User: What chemical problem does this site on a bacterial biotin attachment protein pose for a nanobody?

Advisor: It mixes small hydrophobic patches with charged side chains and exposed strand backbone. A binder must cover the greasy parts while giving polar groups a partner or leaving them in water. All structures and effects on binding here are computational judgments, not measurements.

User: These are the sequences, numbered sequentially rather than by an antibody scheme.

Target: MAVIEVRLPQLGMGMVDGQVTQWLKSPGESVAAGEPLVAVDNGKATVEVESPATGRLRRIVVPTGATAPVGDVLAEIESA

Starting nanobody: QVQLQESGGGLVQAGDSLRLSCAASGRTSSLNNMGWFRQAPGKEREFVAGISLRGGYAHYADFVKGRFTISRDNVKNTVYLQMNSLKPEDTAVYYCAATTLPVRYLGEEGWDYWGQGTQVTVSS

Predicted complex (target, then binder):
């Protein structure tokens, strides 16, 4: 069992942070690698960040409405 | 460093089907998503469909309404757009696009690579 961090990727040139607009999964739900996990507004558009791993959404670190810097942990996935 | 080549366009009648192909070559291992856009004369380029190369999850513009299906063949580094029940308003140049970002985009922002386009013409 491993904890995999979901980090905010660089979504556009000049982006330094992004605002989480909606979590598409709740803690405890199963997620698959490549499945849309969270919507983020990067100042130009809302984009959906995909889960990096198959597992369960263990913990949301950056809640809906909050802003995180590029590279920061948004959530944790517990893989089997 | 990544090149995209579309094929499969042509002239068809309303109600017909077409299958578009997009072959990726070059440094394709870094790609996370591929998709299709289209541009009708005098209009802005618009998103049609996209697919995650890791998980195979597809997403579609609302106007598709189940008529189009995007699929992938990771062995061939190729994505396909199956277009059924074509209408004259589907007439456009269709562009393949790809990105290295692990995200779903519904607009042009964030797509790193683009093909030259293939014409689809649907006559009534």
């Amino acid at each position: 069992m491993a904890v995999i961090e979901v980090r905010l990727p660089q979504l556009g040139m000049g982006m330094v942070d992004g605002q989480v607009t909606q979590w598409l999964k709740s803690p405890g739900e199963s997620v698959a690698a490549g499945e849309p996990l969270v919507a983020v507004d990067n100042g130009k558009a809302t984009v959906e960040v995909e889960s990096p791993a198959t597992g369960r959404l263990r913990r949301i670190v950056v809640p809906t409405g909050a802003t995180a810097p590029v590279g920061d942990v948004l959530a944790e996935i517990e893989s089997a | 460093q990544v090149q995209l080549q579309e094929s499969g366009g042509g002239l068809v009648q309303a109600g017909d089907s077409l299958r578009l192909s997009c072959a990726a070559s070059g440094r394709t291992s870094s790609l996370n998503n591929m998709g299709w856009f289209r541009q009708a004369p005098g209009k802005e380029r618009e998103f049609v469909a996209g697919i995650s190369l890791r998980g195979g999850y597809a997403h579609y513009a609302d106007f598709v309404k189940g008529r189009f299906t995007i699929s992938r063949d990771n062995v061939k580094n190729t994505v396909y757009l199956q277009m059924n029940s074509l209408k004259p308003e589907d007439t456009a140049v269709y562009y393949c696009a790809a990105t290295t970002l692990p995200v779903r985009y519904l607009g042009e922002e964030g797509w790193d690579y683009w093909g030259q386009g293939t014409q689809v013409t649907v006559s009534s």

What happens when the nanobody's Ser52, in CDR2, changes to Ile?

Advisor: Computed binding goes down. Serine hydrogen-bonds to the target's Glu50, and isoleucine is bulkier and has no hydroxyl. The variant has no reliable pose, so crowding is only an inference.

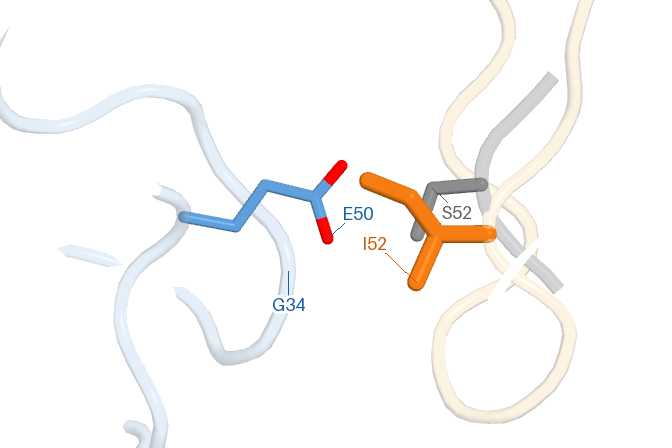
Ser52 to Ile near Gly34 and Glu50, with the old side chain gray, the new one orange and target residues blue. Each close-up shows one of several predicted models, with close polar atoms joined by dashes; some don't hold up in repeat predictions, and the text doesn't count them.

User: What about Tyr105 to Arg, in CDR3?

Advisor: The substitution is predicted to be tolerated. Tyrosine lies against the target's Val47 and hydrogen-bonds to the Leu11 backbone, whereas arginine forms a salt bridge with Glu48. The exchange appears even, and the baseline stays.

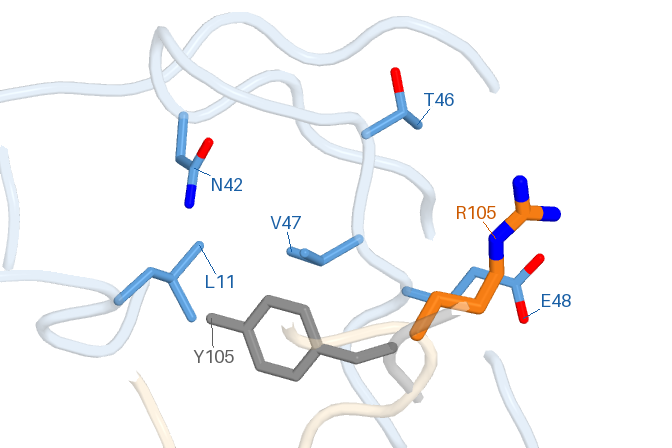
Tyr105 to Arg, with the target's Leu11, Val47 and Glu48.

User: And its neighbor, Arg104 to Asn?

Advisor: It ranks about level and is not kept. Arginine touches the target's Pro36 and holds Glu48 by both a salt bridge and a backbone hydrogen bond. The charge may be dispensable, though the asparagine variant's placement is uncertain.

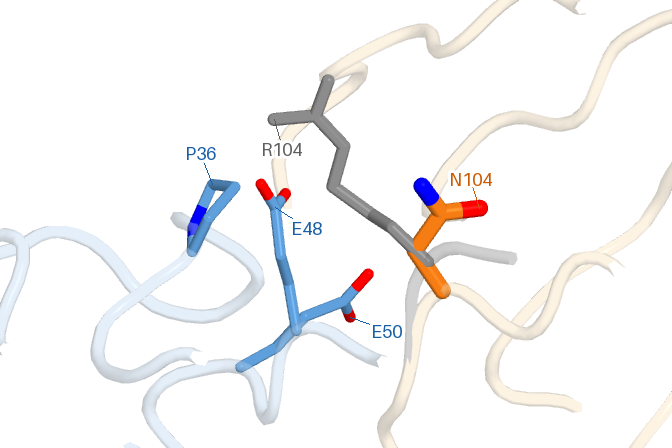
Arg104 to Asn, with the target's Pro36, Glu48 and Glu50.

User: Suppose Ser52 to Thr, Gly55 to Asp and Leu101 to Pro come together.

Advisor: That is a predicted loss. In the baseline, Ser52 bonds to the target's Glu50, Gly55 grazes its Ala33 and Gly34, and Leu101 rests on its Leu11. With three changes and no dependable pose, none can be singled out.

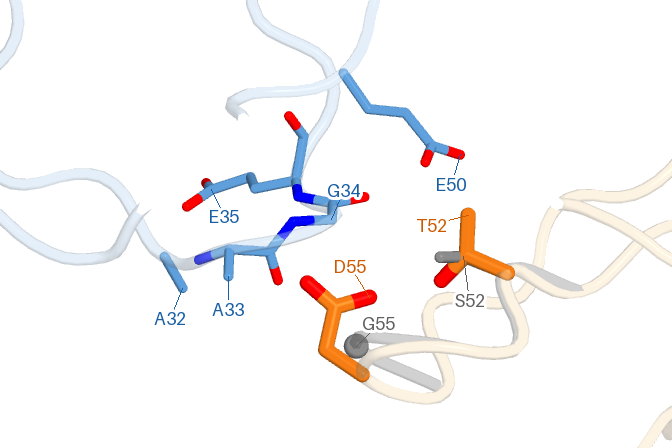
Ser52 to Thr and Gly55 to Asp, laid onto the earlier pose near the target's Ala33, Gly34 and Glu50.

User: How does Tyr57 to Phe fare in CDR2?

Advisor: Computed binding goes up, making this the new baseline. Both rings cover the target's Ala32, Gly34 and Glu35, so the contacts do not explain the gain. Perhaps the hydroxyl costs something to pull out of water and earns nothing back.

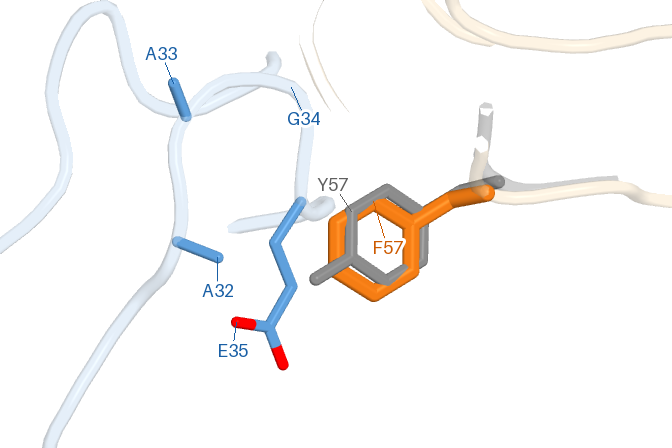
Tyr57 to Phe, with the target's Ala32, Gly34 and Glu35.

User: What of Ala58 to Pro, Pro102 to Gly and Arg104 to Phe?

Advisor: The trio ranks far lower, with no trustworthy pose. Ala58 has no consistent contact, but Pro102 and Arg104 pair backbone to backbone with the target's Glu50 and Glu48. Glycine could loosen that pairing, though this round cannot separate the causes.

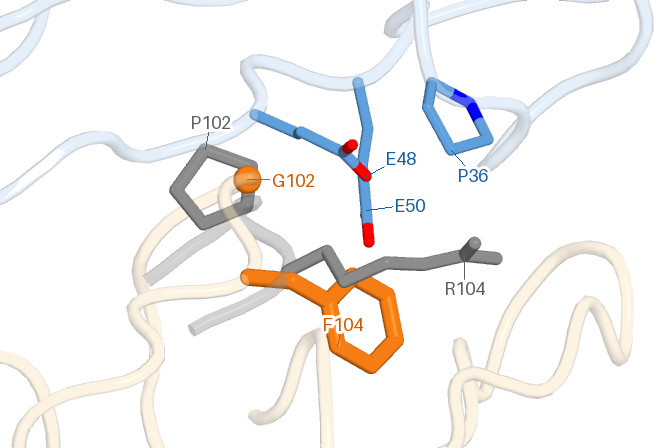
Arg104 to Phe and Pro102 to Gly, with the target's Pro36, Glu48 and Glu50.

User: And Tyr105 to Phe?

Advisor: This is predicted to be advantageous, and it joins Phe57 in the baseline. The ring shifts from the target's Val47 to Glu48, while the binder's Val103 picks up Val47. Dropping the hydroxyl may let the loop settle more snugly.

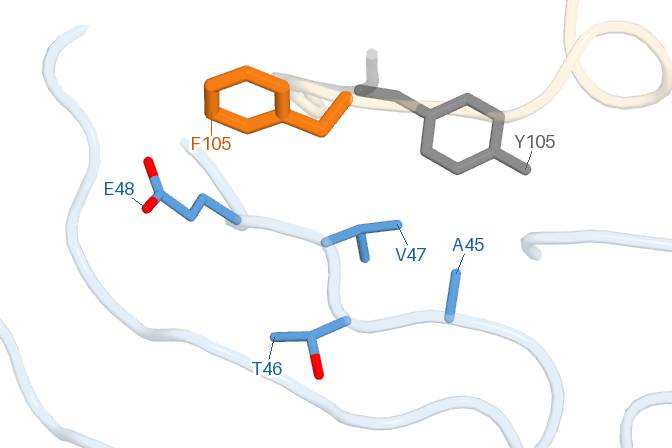
Tyr105 to Phe, with the target's Val47 and Glu48.

User: What does Glu109 to Thr do in CDR3?

Advisor: Computed binding falls sharply. Glutamate forms a salt bridge with the target's Lys44, while the short, neutral threonine only brushes Leu11. The binder's Phe105 also slips from Glu48 to Val47. The lost charge pair plausibly matters in this setting.

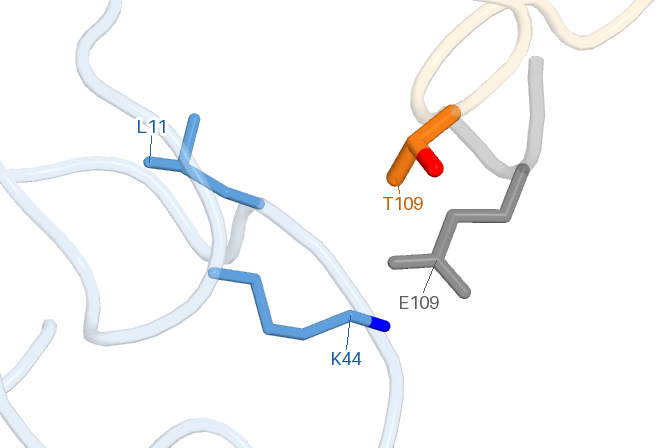
Glu109 to Thr, with the target's Leu11 and Lys44.

User: How about Val103 to Arg?

Advisor: The variant is expected to be a much weaker binder. Valine sits against the target's Leu11, Val47 and Val49. A long, charged side chain probably suits that hydrophobic patch badly, though no convincing pose emerges.

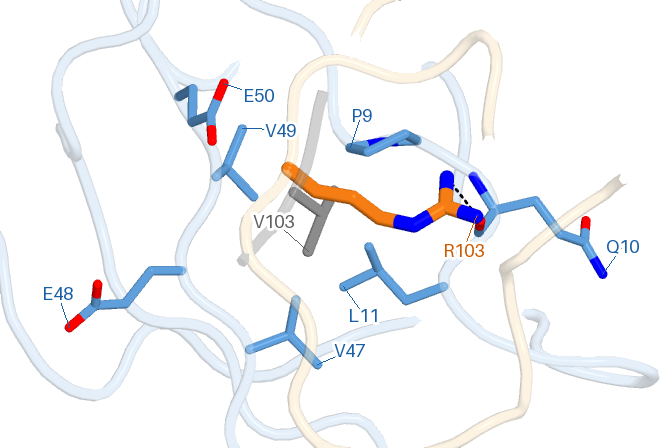
Val103 to Arg, with the target's Leu11, Val47 and Val49.

User: And Thr99 to Asn, early in CDR3?

Advisor: It brings a large predicted loss. Neither residue steadily touches the target. Elsewhere, Phe57 gains the target's Pro36, and Phe105 trades Glu48 for Val47. An indirect effect on loop shape is possible, but these contacts leave the drop unexplained.

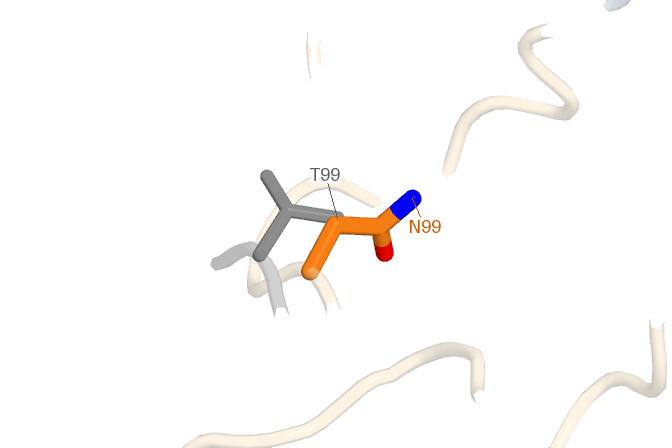
Thr99 to Asn, with no target residue near enough to draw.

User: What comes of Phe57 to Asn?

Advisor: It ranks much lower. The ring covers the target's Ala32, Gly34 and Glu35, while asparagine merely skims that loop. A small amide seems a poor replacement for a broad, flat face.

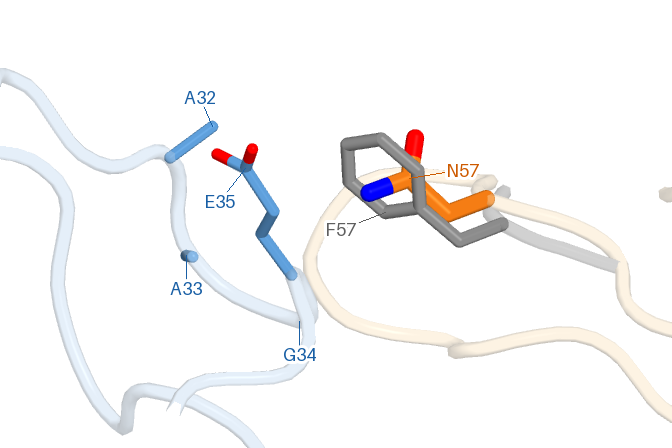
Phe57 to Asn, with the target's loop from Ala32 to Glu35.

User: Take Ser52 to Asp, Gly55 to Leu and Phe105 to Leu together.

Advisor: The set is predicted to be very damaging. Ser52 and Gly55 now lie by the target's Gly34, and Phe105 on its Glu48. Aspartate could repel the target's nearby Glu50, but the pose is unresolved and any of the three could be responsible.

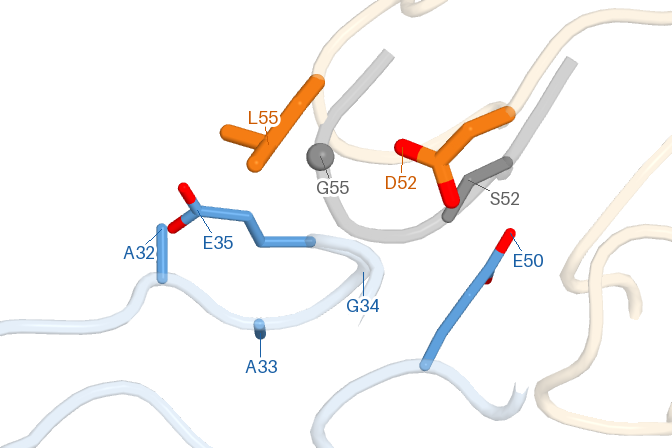
Gly55 to Leu and Ser52 to Asp, with the target's Ala33, Gly34 and Glu50.

User: What about Ser52 to Gly, Gly55 to Ala and Phe105 to Tyr?

Advisor: Computed binding drops steeply. Position 52 loses the target's Gly34, which Ala55 now touches, and Tyr105 moves from Glu48 to Leu11, Ala45 and Val47. The binder's Phe57 gains Pro36 but lets go of Ala32 and Gly34. That poorer coverage may contribute, but no substitution is isolated.

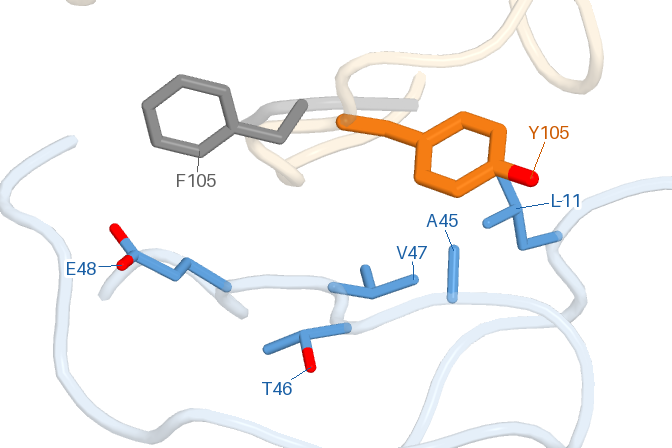
Phe105 to Tyr, with the target's Leu11, Ala45, Val47 and Glu48.

User: And Arg104 to Phe alone?

Advisor: It ranks far lower and cannot be placed with confidence. Arginine lies along the target's Pro36, Glu48 and Glu50. Since asparagine is tolerated in an earlier baseline, a rigid ring's poor fit is a likelier cause than lost charge alone.

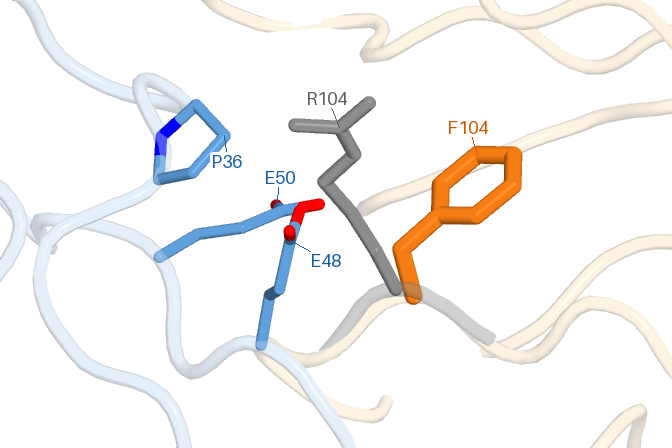
Arg104 to Phe, with the target's Pro36, Glu48 and Glu50.

User: How does Ser52 to Leu compare?

Advisor: A much weaker binder is expected. Serine fits against the target's Gly34, and leucine yields no reliable pose. As with isoleucine, there may be too little room for a large hydrophobic group.

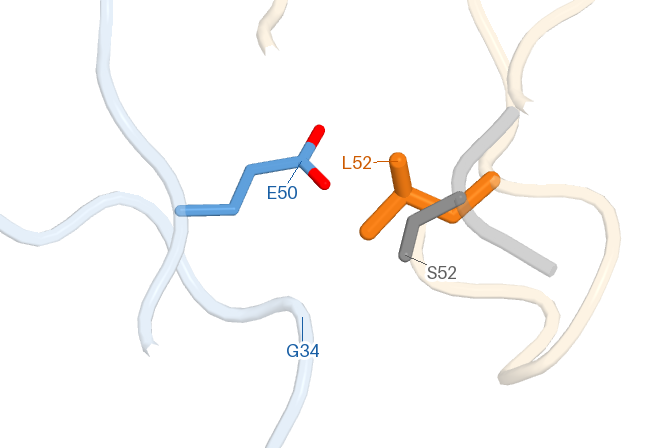
Ser52 to Leu, with the target's Gly34 and Glu50.

User: And Leu101 to Asp?

Advisor: The predicted loss is large. Leucine only lightly touches the target's Pro9, Gln10 and Leu11. A carboxylate may be unwelcome beside this largely nonpolar stretch, but the variant's pose is too uncertain to tell.

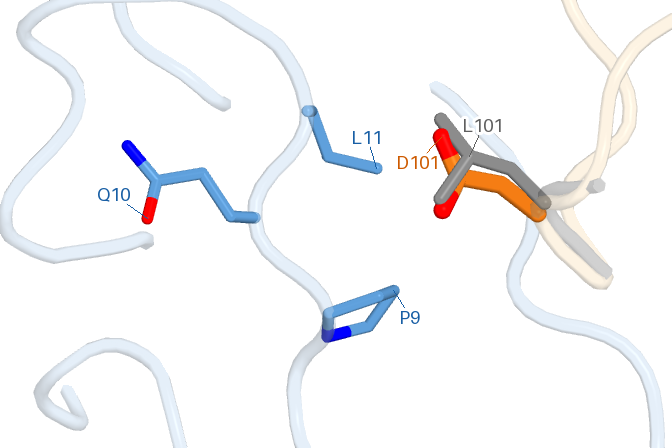
Leu101 to Asp, with the target's Pro9, Gln10 and Leu11.

User: What does Glu109 to Ile give?

Advisor: Computed binding goes down. The salt bridge to the target's Lys44 gives way to glancing contacts with Leu11, Gly12, Lys44 and Ala45. The binder's Arg54, Arg104 and Phe105 each lose a contact too, although Phe105 gains Val47. Loose hydrophobic contact apparently does not repay the charge pair.

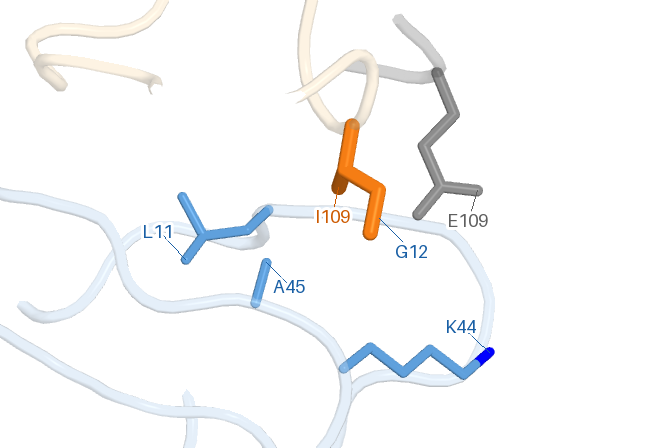
Glu109 to Ile, with the target's Leu11, Gly12, Lys44 and Ala45.

User: And Thr99 to Asn, Arg104 to Met and Glu109 to Thr in one round?

Advisor: Together they are a predicted gain and become the baseline. Both salt bridges disappear, but Met104 keeps the backbone bond to the target's Glu48. The binder's His59 now hydrogen-bonds to Glu48, Ser52 bonds to the Gly34 backbone, and Phe57 reaches Pro36. Phe105 leaves Glu48, Thr109 grazes Met15 and Lys44, and Asn99 stays off the target.

Asn99 and Thr109 each rank far lower alone, so their effects depend on context. Removing arginine may free Glu48 for histidine, but Met104 is never tested alone.

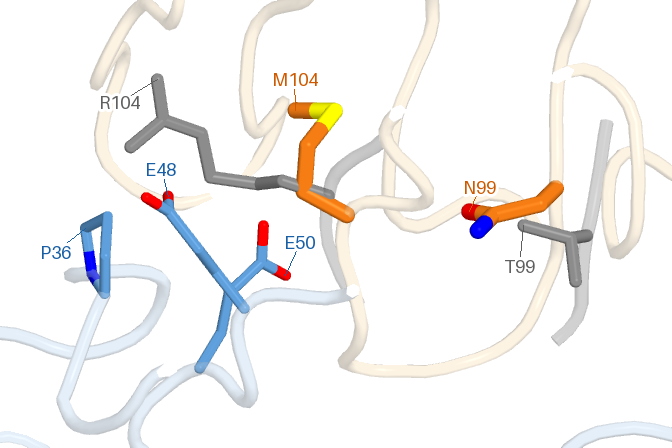
Arg104 to Met and Thr99 to Asn, with the target's Pro36, Glu48 and Glu50.

User: Which design is best overall?

Advisor: This one, carrying Phe57, Asn99, Met104, Phe105 and Thr109. It ranks far above the start, with moderate confidence in its predicted interface.

Final nanobody: QVQLQESGGGLVQAGDSLRLSCAASGRTSSLNNMGWFRQAPGKEREFVAGISLRGGFAHYADFVKGRFTISRDNVKNTVYLQMNSLKPEDTAVYYCAANTLPVMFLGETGWDYWGQGTQVTVSS

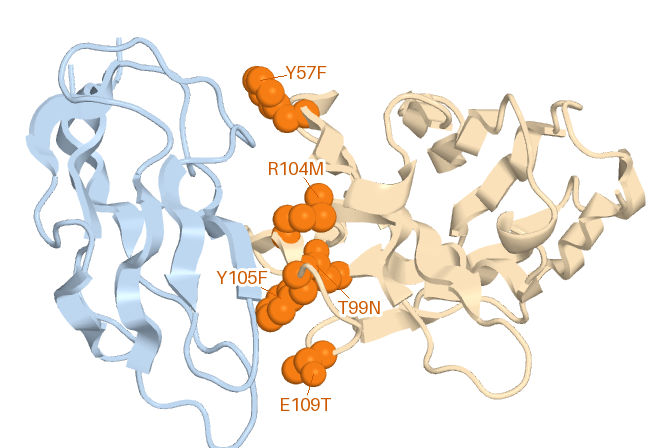
The final complex, with the target pale blue, the binder pale orange and the changed side chains as orange spheres.

User: So what does this target want?

Advisor: The predictions favor a CDR3 that pairs with the target's strand, through backbone bonds from Pro102 to Glu50, Met104 to Glu48 and Leu106 to Thr46. They favor hydrophobic side chains at binder positions 103 and 105, with valine and phenylalanine covering the target's Leu11 and Val47.

In CDR2, they favor phenylalanine at 57 over the target's Ala32 to Pro36, and a small serine at 52. The binder's Asn33 and His59 supply hydrogen bonds to the target's Glu50 and Glu48.

They disfavor bulk at binder position 52, asparagine at 57, aspartate at 101, arginine at 103 and phenylalanine at 104. Thr99 and Glu109 are best left alone unless changed together with Arg104 to Met, the only setting in which replacing them comes with a predicted gain.